Student: The target is Doc toxin (death on curing protein) from Gammaproteobacteria: MKLTYTLEAVNDLIRLREFIEDKNPQAAQRIAKELIRGIKQLKSFPLMGVEVEEAPAPEMIRDLIIGGYIARYLVHSNEVYILRIWQHKEQRL

The starting antibody Fv, with heavy (HC) and light (LC) chains each numbered sequentially, is: VH: EVQLVQSGAEVKKPGESLKISCKGSGYTYTNLLVGWVRQMPGKGLEWMGIILVGESDTRYSPSFQGQVTISADKSITTAYLQWSSLKASDTAMYYCARVNFLAIYDYWGQGTLVTVSS VL: DIVMTQTPLSSPVTLGQPASISCRSSQSLEDDDGFIILSWLQQRPGQPPRLLIYDVTKRFSGVPDRFSGSGAGTDFTLKISRVEAEDVGVYYCMQSTFNPSTFGGGTKVEIK

The two are predicted to dock like this:
Amino acid sequence: MKLTYTLEAVNDLIRLREFIEDKNPQAAQRIAKELIRGIKQLKSFPLMGVEVEEAPAPEMIRDLIIGGYIARYLVHSNEVYILRIWQHKEQRL
Amino acid sequence: EVQLVQSGAEVKKPGESLKISCKGSGYTYTNLLVGWVRQMPGKGLEWMGIILVGESDTRYSPSFQGQVTISADKSITTAYLQWSSLKASDTAMYYCARVNFLAIYDYWGQGTLVTVSS
Amino acid sequence: DIVMTQTPLSSPVTLGQPASISCRSSQSLEDDDGFIILSWLQQRPGQPPRLLIYDVTKRFSGVPDRFSGSGAGTDFTLKISRVEAEDVGVYYCMQSTFNPSTFGGGTKVEIK
């Protein structure tokens, strides 16, 4: 399964790293590594995320929760496209 | 908290079918990944396969491909391990375990003892 | 499949003394992104396996600090700095970096 980050997802990673780095540079690096590793699981299990909507085939949009973060991605044929990445802001989810 | 509860012990005869279960709870944001592990009497742990419960996406160890069926029912967050025709050599303890988003087997079920004898 | 070889098969240890368990893989457990997914499990008599160490060195929640993991490449070690009676059981290494996941053969720790 091919895994591709969109320009939007790359920019999201940069913004998240910069935001955290101002307060804790070590945490910023650790969180970035955890995000990359968690997202990499989609190469083996592309449907691991929770469906965002009841989209008809062939396109599926899903959210993978990685610690305190969400990666939204599209599964299309044998490809996974990481669309957006953001911090989960609700404490009680 | 994540919990895996397995079905009870089974005593069977060779040639009979069997389906054992592993029900997950405490899971809120992602589909449940469940690995199955065999432990023959007095022996070590053997990885059998893994299933994504919500989507029934399954992978098998080469040693177990075609020997068992791993399946799931997403409506009740349950994974299954199934034999169509049991053999005496299937006598073992069977464990399920959760695989988290970092590919770590962090929570284990209590085990299901399967005894197959004439 | 990656073969995981554990030594020793049995480790009789005096209470309060250290124990060291080795695990060797048939190939490097480092993937192309530099991640190593190696875990150590404990199975006490009559109990299911329990996660002790993940990612080579990290203790799982509730695991005492007398347990430590180390290693890289193909060679990995679990150490118990001071063996206690509750540490009796069988210890397994497990790799999940590459499919299929595979276990070591186990090391029995017992009090002599």

Tutor: All structures and binding outcomes here are computed, not measured.

Student: HC Glu55 lies against target Leu47 and forms a salt bridge with target Arg62. What verdict would you give HC Glu55 to Arg?

Tutor: Unfavourable; predicted binding falls sharply. No reliable pose emerges, but a positive charge facing target Arg62 probably turns attraction into repulsion.

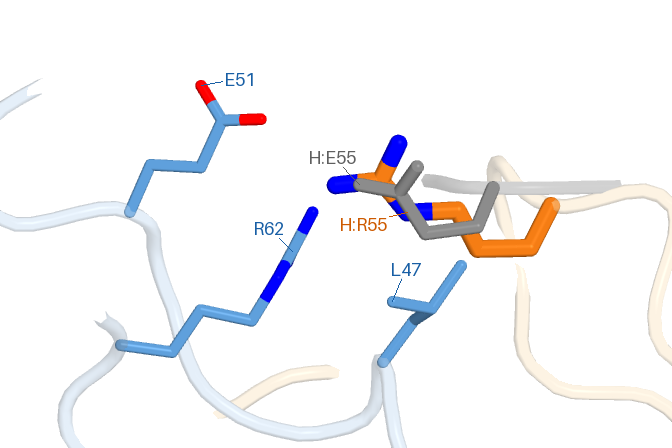
HC Glu55 to Arg, with the old side chain gray, the new one orange, and target Leu47, Glu51 and Arg62 blue. Here and below, any dashes link polar atoms that lie close in one sampled model; only those that persist from model to model count as bonds in the text.

Student: At that same salt bridge, is HC Glu55 to Phe worse than the baseline?

Tutor: Yes, it is predicted to be worse. The ring still meets target Leu47, but apparently cannot make up for the missing charge pair. Glutamate stays.

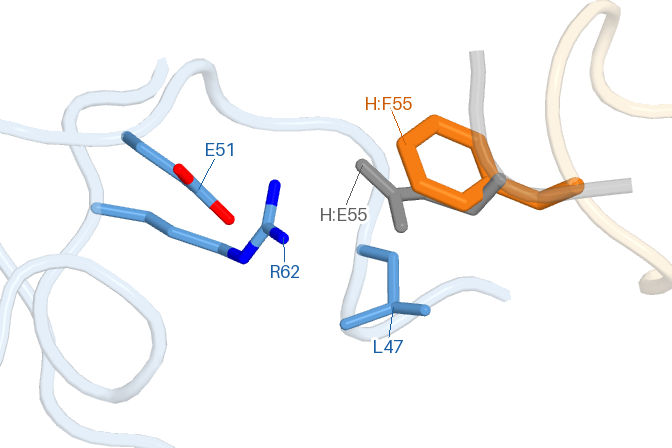
HC Glu55 to Phe, near target Leu47, Glu51 and Arg62.

Student: HC Asp57 grazes target Ser44, Phe45 and Pro46, HC Asn100's backbone hydrogen-bonds to target Gln41, and HC Ile104 grazes target Arg37. Could HC Asp57 to Leu, Asn100 to Val and Ile104 to Tyr tighten the hold?

Tutor: No, a much looser hold is expected. With no dependable pose and the mutations made together, the cause is unclear.

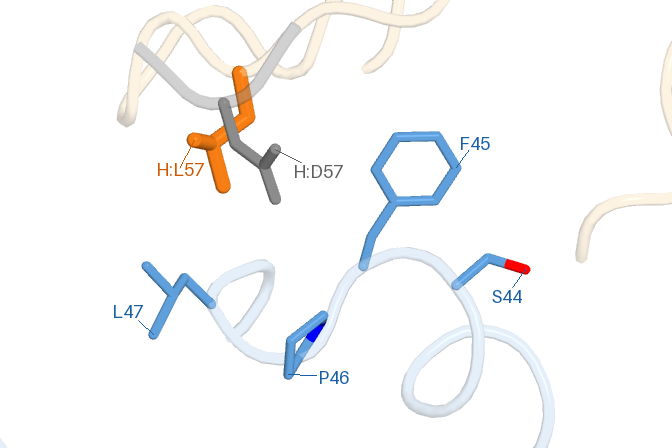
HC Asp57 to Leu, near target Ser44, Phe45 and Pro46.

Student: LC Ile37 rests against target Arg37. How would you classify the effect of LC Ile37 to Arg on binding?

Tutor: Greatly decreased, in the prediction. The geometry is uncertain, though two neighbouring arginines would plausibly repel.

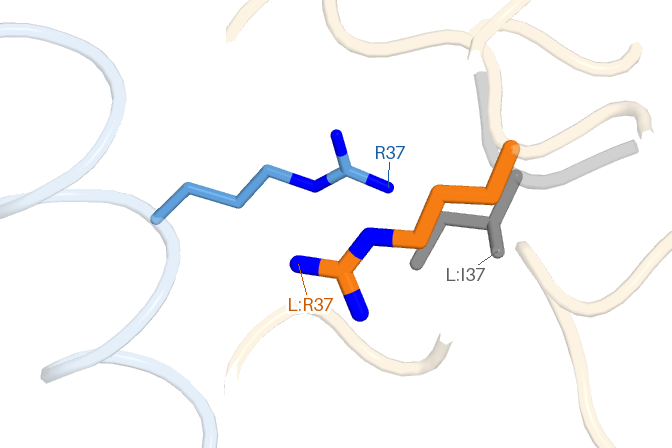
LC Ile37 to Arg, beside target Arg37.

Student: HC Phe101 touches target Ile66 and HC Leu102 touches target Arg37, while their backbones hydrogen-bond to target Gln41 and Arg37 respectively. Your verdict on HC Phe101 to Pro with Leu102 to Ile?

Tutor: Neutral; predicted binding is about flat, so the baseline stands. Both backbone bonds survive. Proline gives up target Ile66, perhaps offset by isoleucine reaching target Glu34 and HC Ala103's backbone bonding to target Gln41.

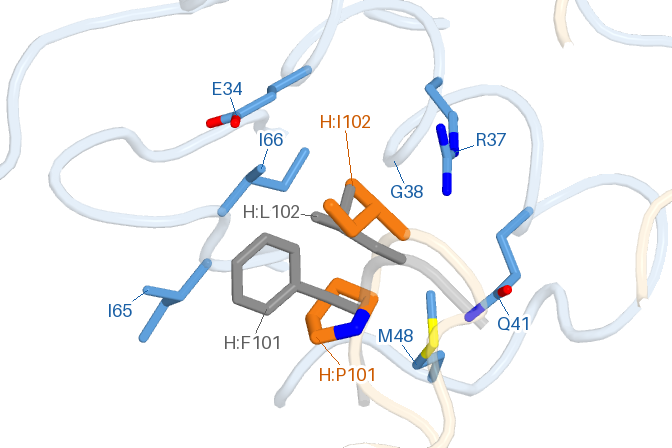
HC Phe101 to Pro and Leu102 to Ile, near target Glu34, Arg37, Gln41 and Ile66.

Student: HC Thr30 contacts target Ile65, and HC Asn31 hydrogen-bonds to the target backbone at Leu47 and Met48. Is HC Thr30 to Tyr with Asn31 to Met worse than the baseline?

Tutor: Yes, computed binding is weaker. Tyrosine keeps target Ile65 and bonds to target Gly67's backbone, but methionine finds no lasting partner. Losing the asparagine's bonds may outweigh the gain.

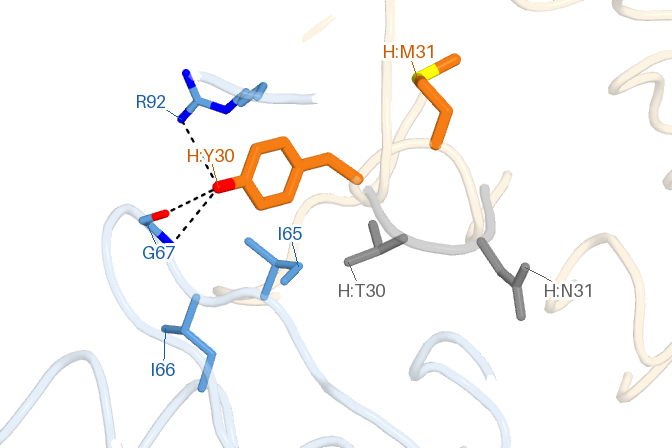
HC Thr30 to Tyr and Asn31 to Met, with the old binder overlaid on the new pose, near target Ile65 and Gly67.

Student: Back to HC Phe101, which leans on target Ile66. Could HC Phe101 to Ile alone give a tighter hold?

Tutor: Yes, a tighter hold is predicted, and this mutant becomes the baseline. Isoleucine keeps the backbone bond to target Gln41 and settles against target Gly38, Met48 and Leu64. Its compact, branched shape seems to suit that nonpolar patch better than a ring.

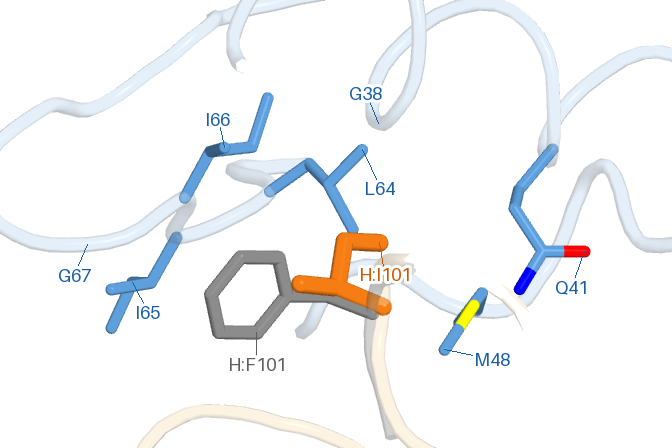
HC Phe101 to Ile, near target Gly38, Met48, Leu64 and Ile66.

Student: HC Ile101 now sits there, HC Thr30 skims target Met48, Val50 and Ile65, and HC Leu33 contacts target Phe45 and Met48. Classify HC Thr30 to Arg, Leu33 to Phe and Ile101 to Leu.

Tutor: Modelled binding is decreased. Arginine has no stable partner, phenylalanine keeps the old contacts, and leucine retains only target Met48. HC Leu102 gains target Glu34, but HC Ile50, Leu52 and Asn100 lose target Phe45, Leu47 and Gln41 respectively. The overall fit looks poorer, with no single mutation clearly responsible.

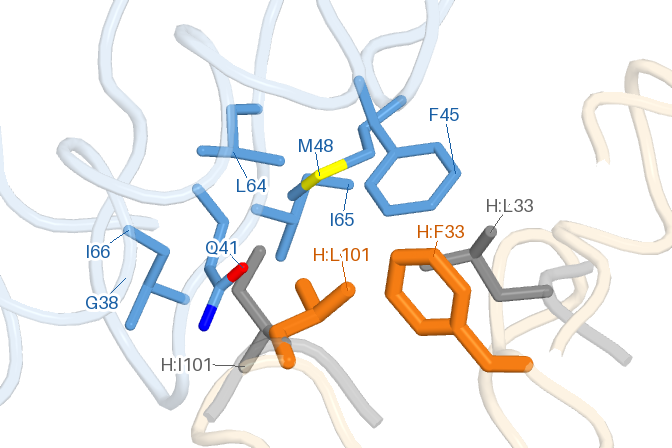
HC Ile101 to Leu and Leu33 to Phe, near target Phe45, Met48 and Leu64.

Student: HC Tyr29 lies on target Ile65, and HC Ile101 on its nonpolar patch. What is the verdict on HC Tyr29 to Ser with Ile101 to Phe?

Tutor: Unfavourable; predicted binding goes down. Serine makes no lasting contact, and the ring shifts to target Ile66 and Gly67. That fits the earlier preference for isoleucine, although losing tyrosine may also matter.

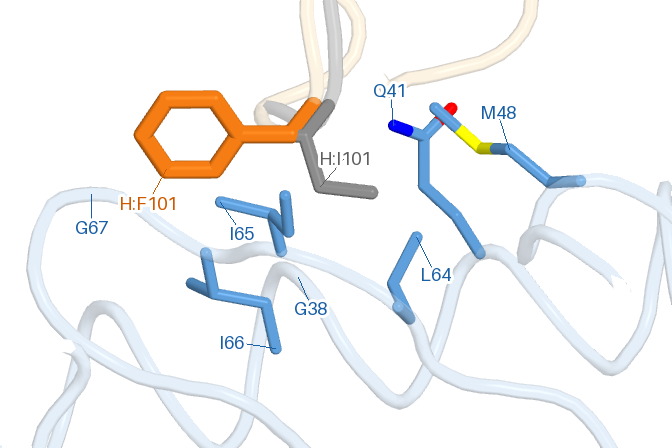
HC Ile101 to Phe, near target Met48, Leu64, Ile66 and Gly67.

Student: HC Asn100 and Ile101 both bond to target Gln41 through their backbones. Is HC Asn100 to Tyr with Ile101 to His worse than the baseline?

Tutor: Yes, it is predicted to be far worse. Tyrosine only brushes target Gly67. Histidine keeps its backbone bond but leaves the patch for target Gln41 and Ile66. HC Leu102's backbone bond switches from target Arg37 to Gln41, and LC Asp32 loses its salt bridge to target Lys40, suggesting a wider disturbance.

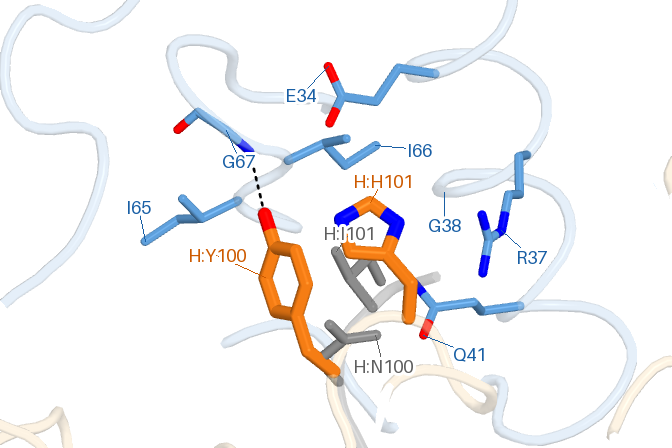
HC Asn100 to Tyr and Ile101 to His, near target Gln41, Ile66 and Gly67.

Student: HC Leu102 holds target Arg37, HC Ile104 grazes it, and LC Asp33 pairs with target Lys40. Could HC Leu102 to Thr, HC Ile104 to Leu and LC Asp33 to Leu tighten the hold?

Tutor: No, the expected hold is much looser, with no trustworthy pose. Removing both a salt bridge and nonpolar bulk is a plausible cause.

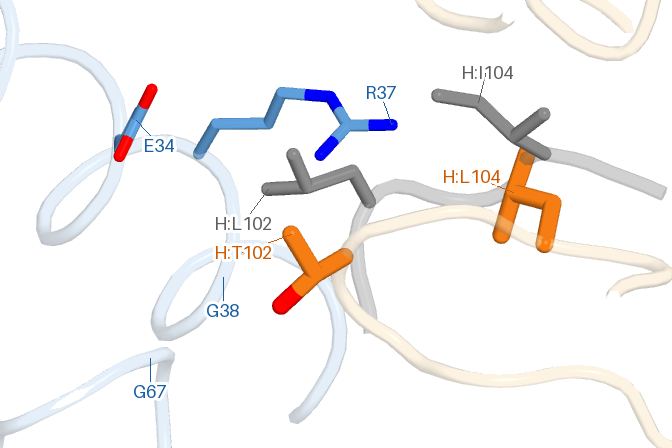
HC Leu102 to Thr and Ile104 to Leu, near target Glu34 and Arg37.

Student: HC Gly54 has no regular target contact, while LC Phe35 lies across target Lys33, Ile36 and Arg37. Classify HC Gly54 to Ser with LC Phe35 to Asp.

Tutor: Predicted binding is increased, and both join the baseline. The new aspartate bridges to target Lys40 as LC Asp32 lets go. Serine stays unengaged, while HC Asn31 gains a bond to target Met48's backbone. An acid plausibly suits this basic helix, though neither mutation is tested alone.

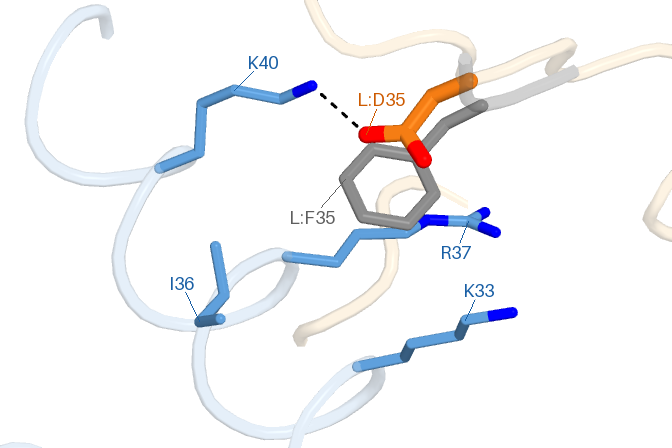
LC Phe35 to Asp, near target Lys33, Ile36, Arg37 and Lys40.

Student: With HC Ile101 on its patch, LC Asp35 on target Lys40 and LC Ile37 on target Arg37, what is your verdict on HC Ile101 to Phe, LC Asp35 to Gly and LC Ile37 to Asn?

Tutor: Unfavourable; computed binding drops. The ring again moves to target Ile66 and Gly67, glycine loses the salt bridge, and asparagine scarcely reaches target Arg37. A new bond from HC Asn31 to target Gly49's backbone apparently cannot compensate.

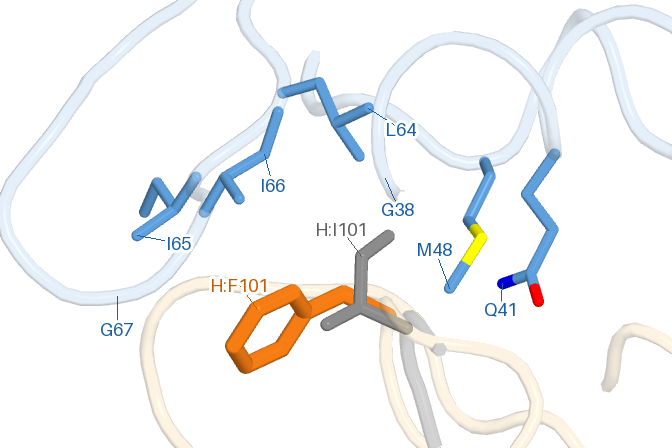
HC Ile101 to Phe, near target Gly38, Met48, Ile66 and Gly67.

Student: HC Ala103 only brushes target Gln41. Is HC Ala103 to Asp worse than the baseline?

Tutor: Yes, it is modelled as worse. Aspartate also only brushes target Gln41, although HC Ile101 now contacts that residue. The contacts explain little; a charge without a partner may be costly.

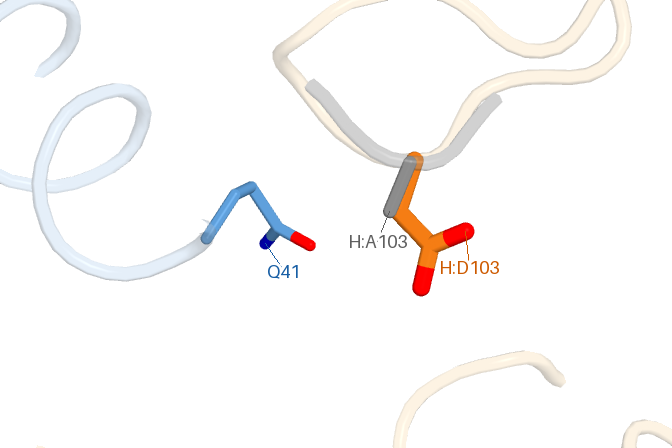
HC Ala103 to Asp, beside target Gln41.

Student: LC Asp55 forms a salt bridge with target Arg37. Could LC Asp55 to Gln give a tighter hold?

Tutor: No, a far looser one is predicted. Glutamine hydrogen-bonds to target Arg37, and LC Asp35 bridges to it. But that arginine loses its contact with LC Ile37 and its bond to HC Leu102's backbone, and sits near the positive LC Lys58. HC Asn100 also loses target Gln41. The original aspartate probably positions the arginine for its other partners.

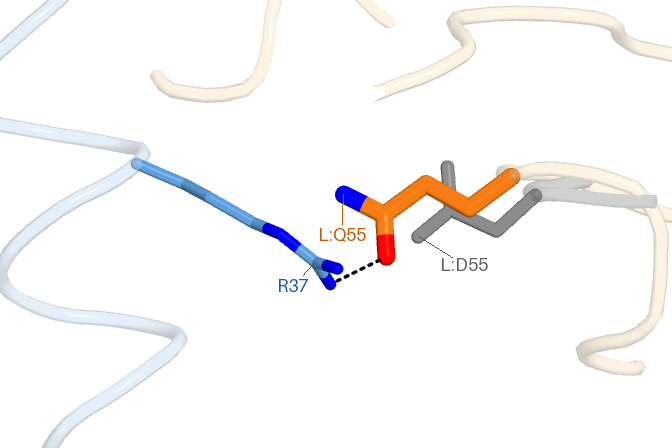
LC Asp55 to Gln, beside target Arg37.

Student: HC Ile101 contacts target Gly38, Met48 and Leu64, while HC Ala103 and Ile104 graze target Gln41 and Arg37 respectively. Classify HC Ile101 to Ser, Ala103 to Asp and Ile104 to Thr.

Tutor: Increased, by prediction, so this becomes the baseline. Aspartate now presses against target Gln41 and hydrogen-bonds to it. Serine only skims the target, threonine has no lasting contact, HC Asn31 loses its bond to target Met48, and HC Ile50 leaves target Phe45. Since aspartate alone hurts, smaller neighbours may let it reach its partner, but the credit belongs to the combination.

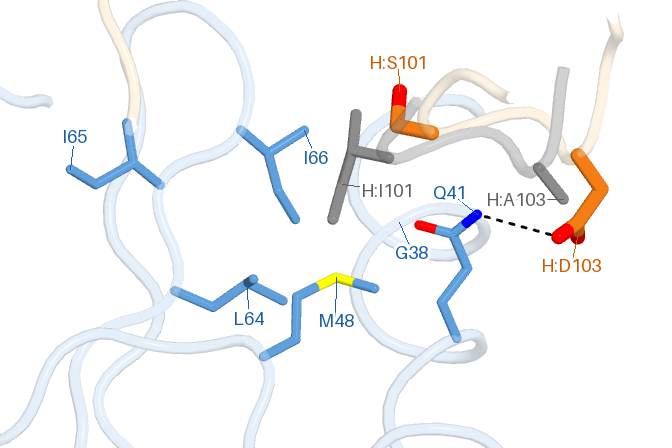
HC Ile101 to Ser and Ala103 to Asp, near target Gly38, Gln41, Met48 and Leu64.

Student: Which design is best overall?

Tutor: That mutant, predicted to bind far better than the start. It carries HC Gly54 to Ser, Phe101 to Ser, Ala103 to Asp and Ile104 to Thr, plus LC Phe35 to Asp: VH: EVQLVQSGAEVKKPGESLKISCKGSGYTYTNLLVGWVRQMPGKGLEWMGIILVSESDTRYSPSFQGQVTISADKSITTAYLQWSSLKASDTAMYYCARVNSLDTYDYWGQGTLVTVSS VL: DIVMTQTPLSSPVTLGQPASISCRSSQSLEDDDGDIILSWLQQRPGQPPRLLIYDVTKRFSGVPDRFSGSGAGTDFTLKISRVEAEDVGVYYCMQSTFNPSTFGGGTKVEIK

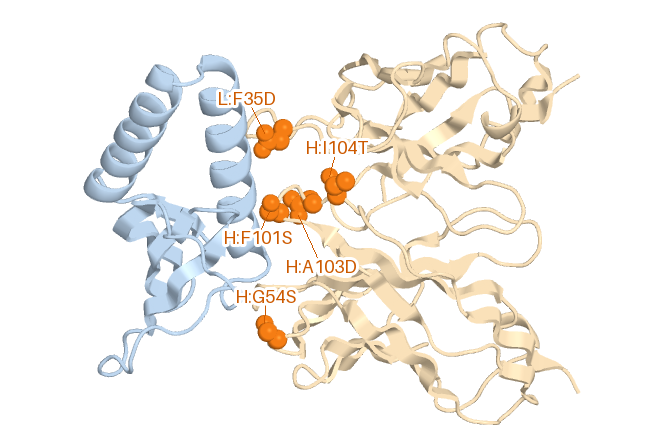
The final complex, with the target pale blue, the binder pale orange and the mutated side chains as orange spheres.

Student: What does this target want from a binder?

Tutor: The predictions favour acids facing its positive residues: LC Asp31, Asp33 and Asp35 at target Lys40, LC Asp55 at target Arg37, and HC Glu55 at target Arg62. They also favour aliphatic side chains, with HC Leu33 and Leu52 on target Phe45 and Met48, and HC Leu102 and LC Ile37 along target Arg37.

Target Gln41 takes hydrogen bonds from HC Asn100's backbone and HC Asp103. That loop is best judged whole: isoleucine beats phenylalanine at HC position 101 in the original loop, yet HC Ser101, Asp103 and Thr104 together are predicted to do better still.

They argue against placing arginine opposite the target's arginines, neutralising HC Glu55 or LC Asp55, and adding a charge that cannot reach a partner.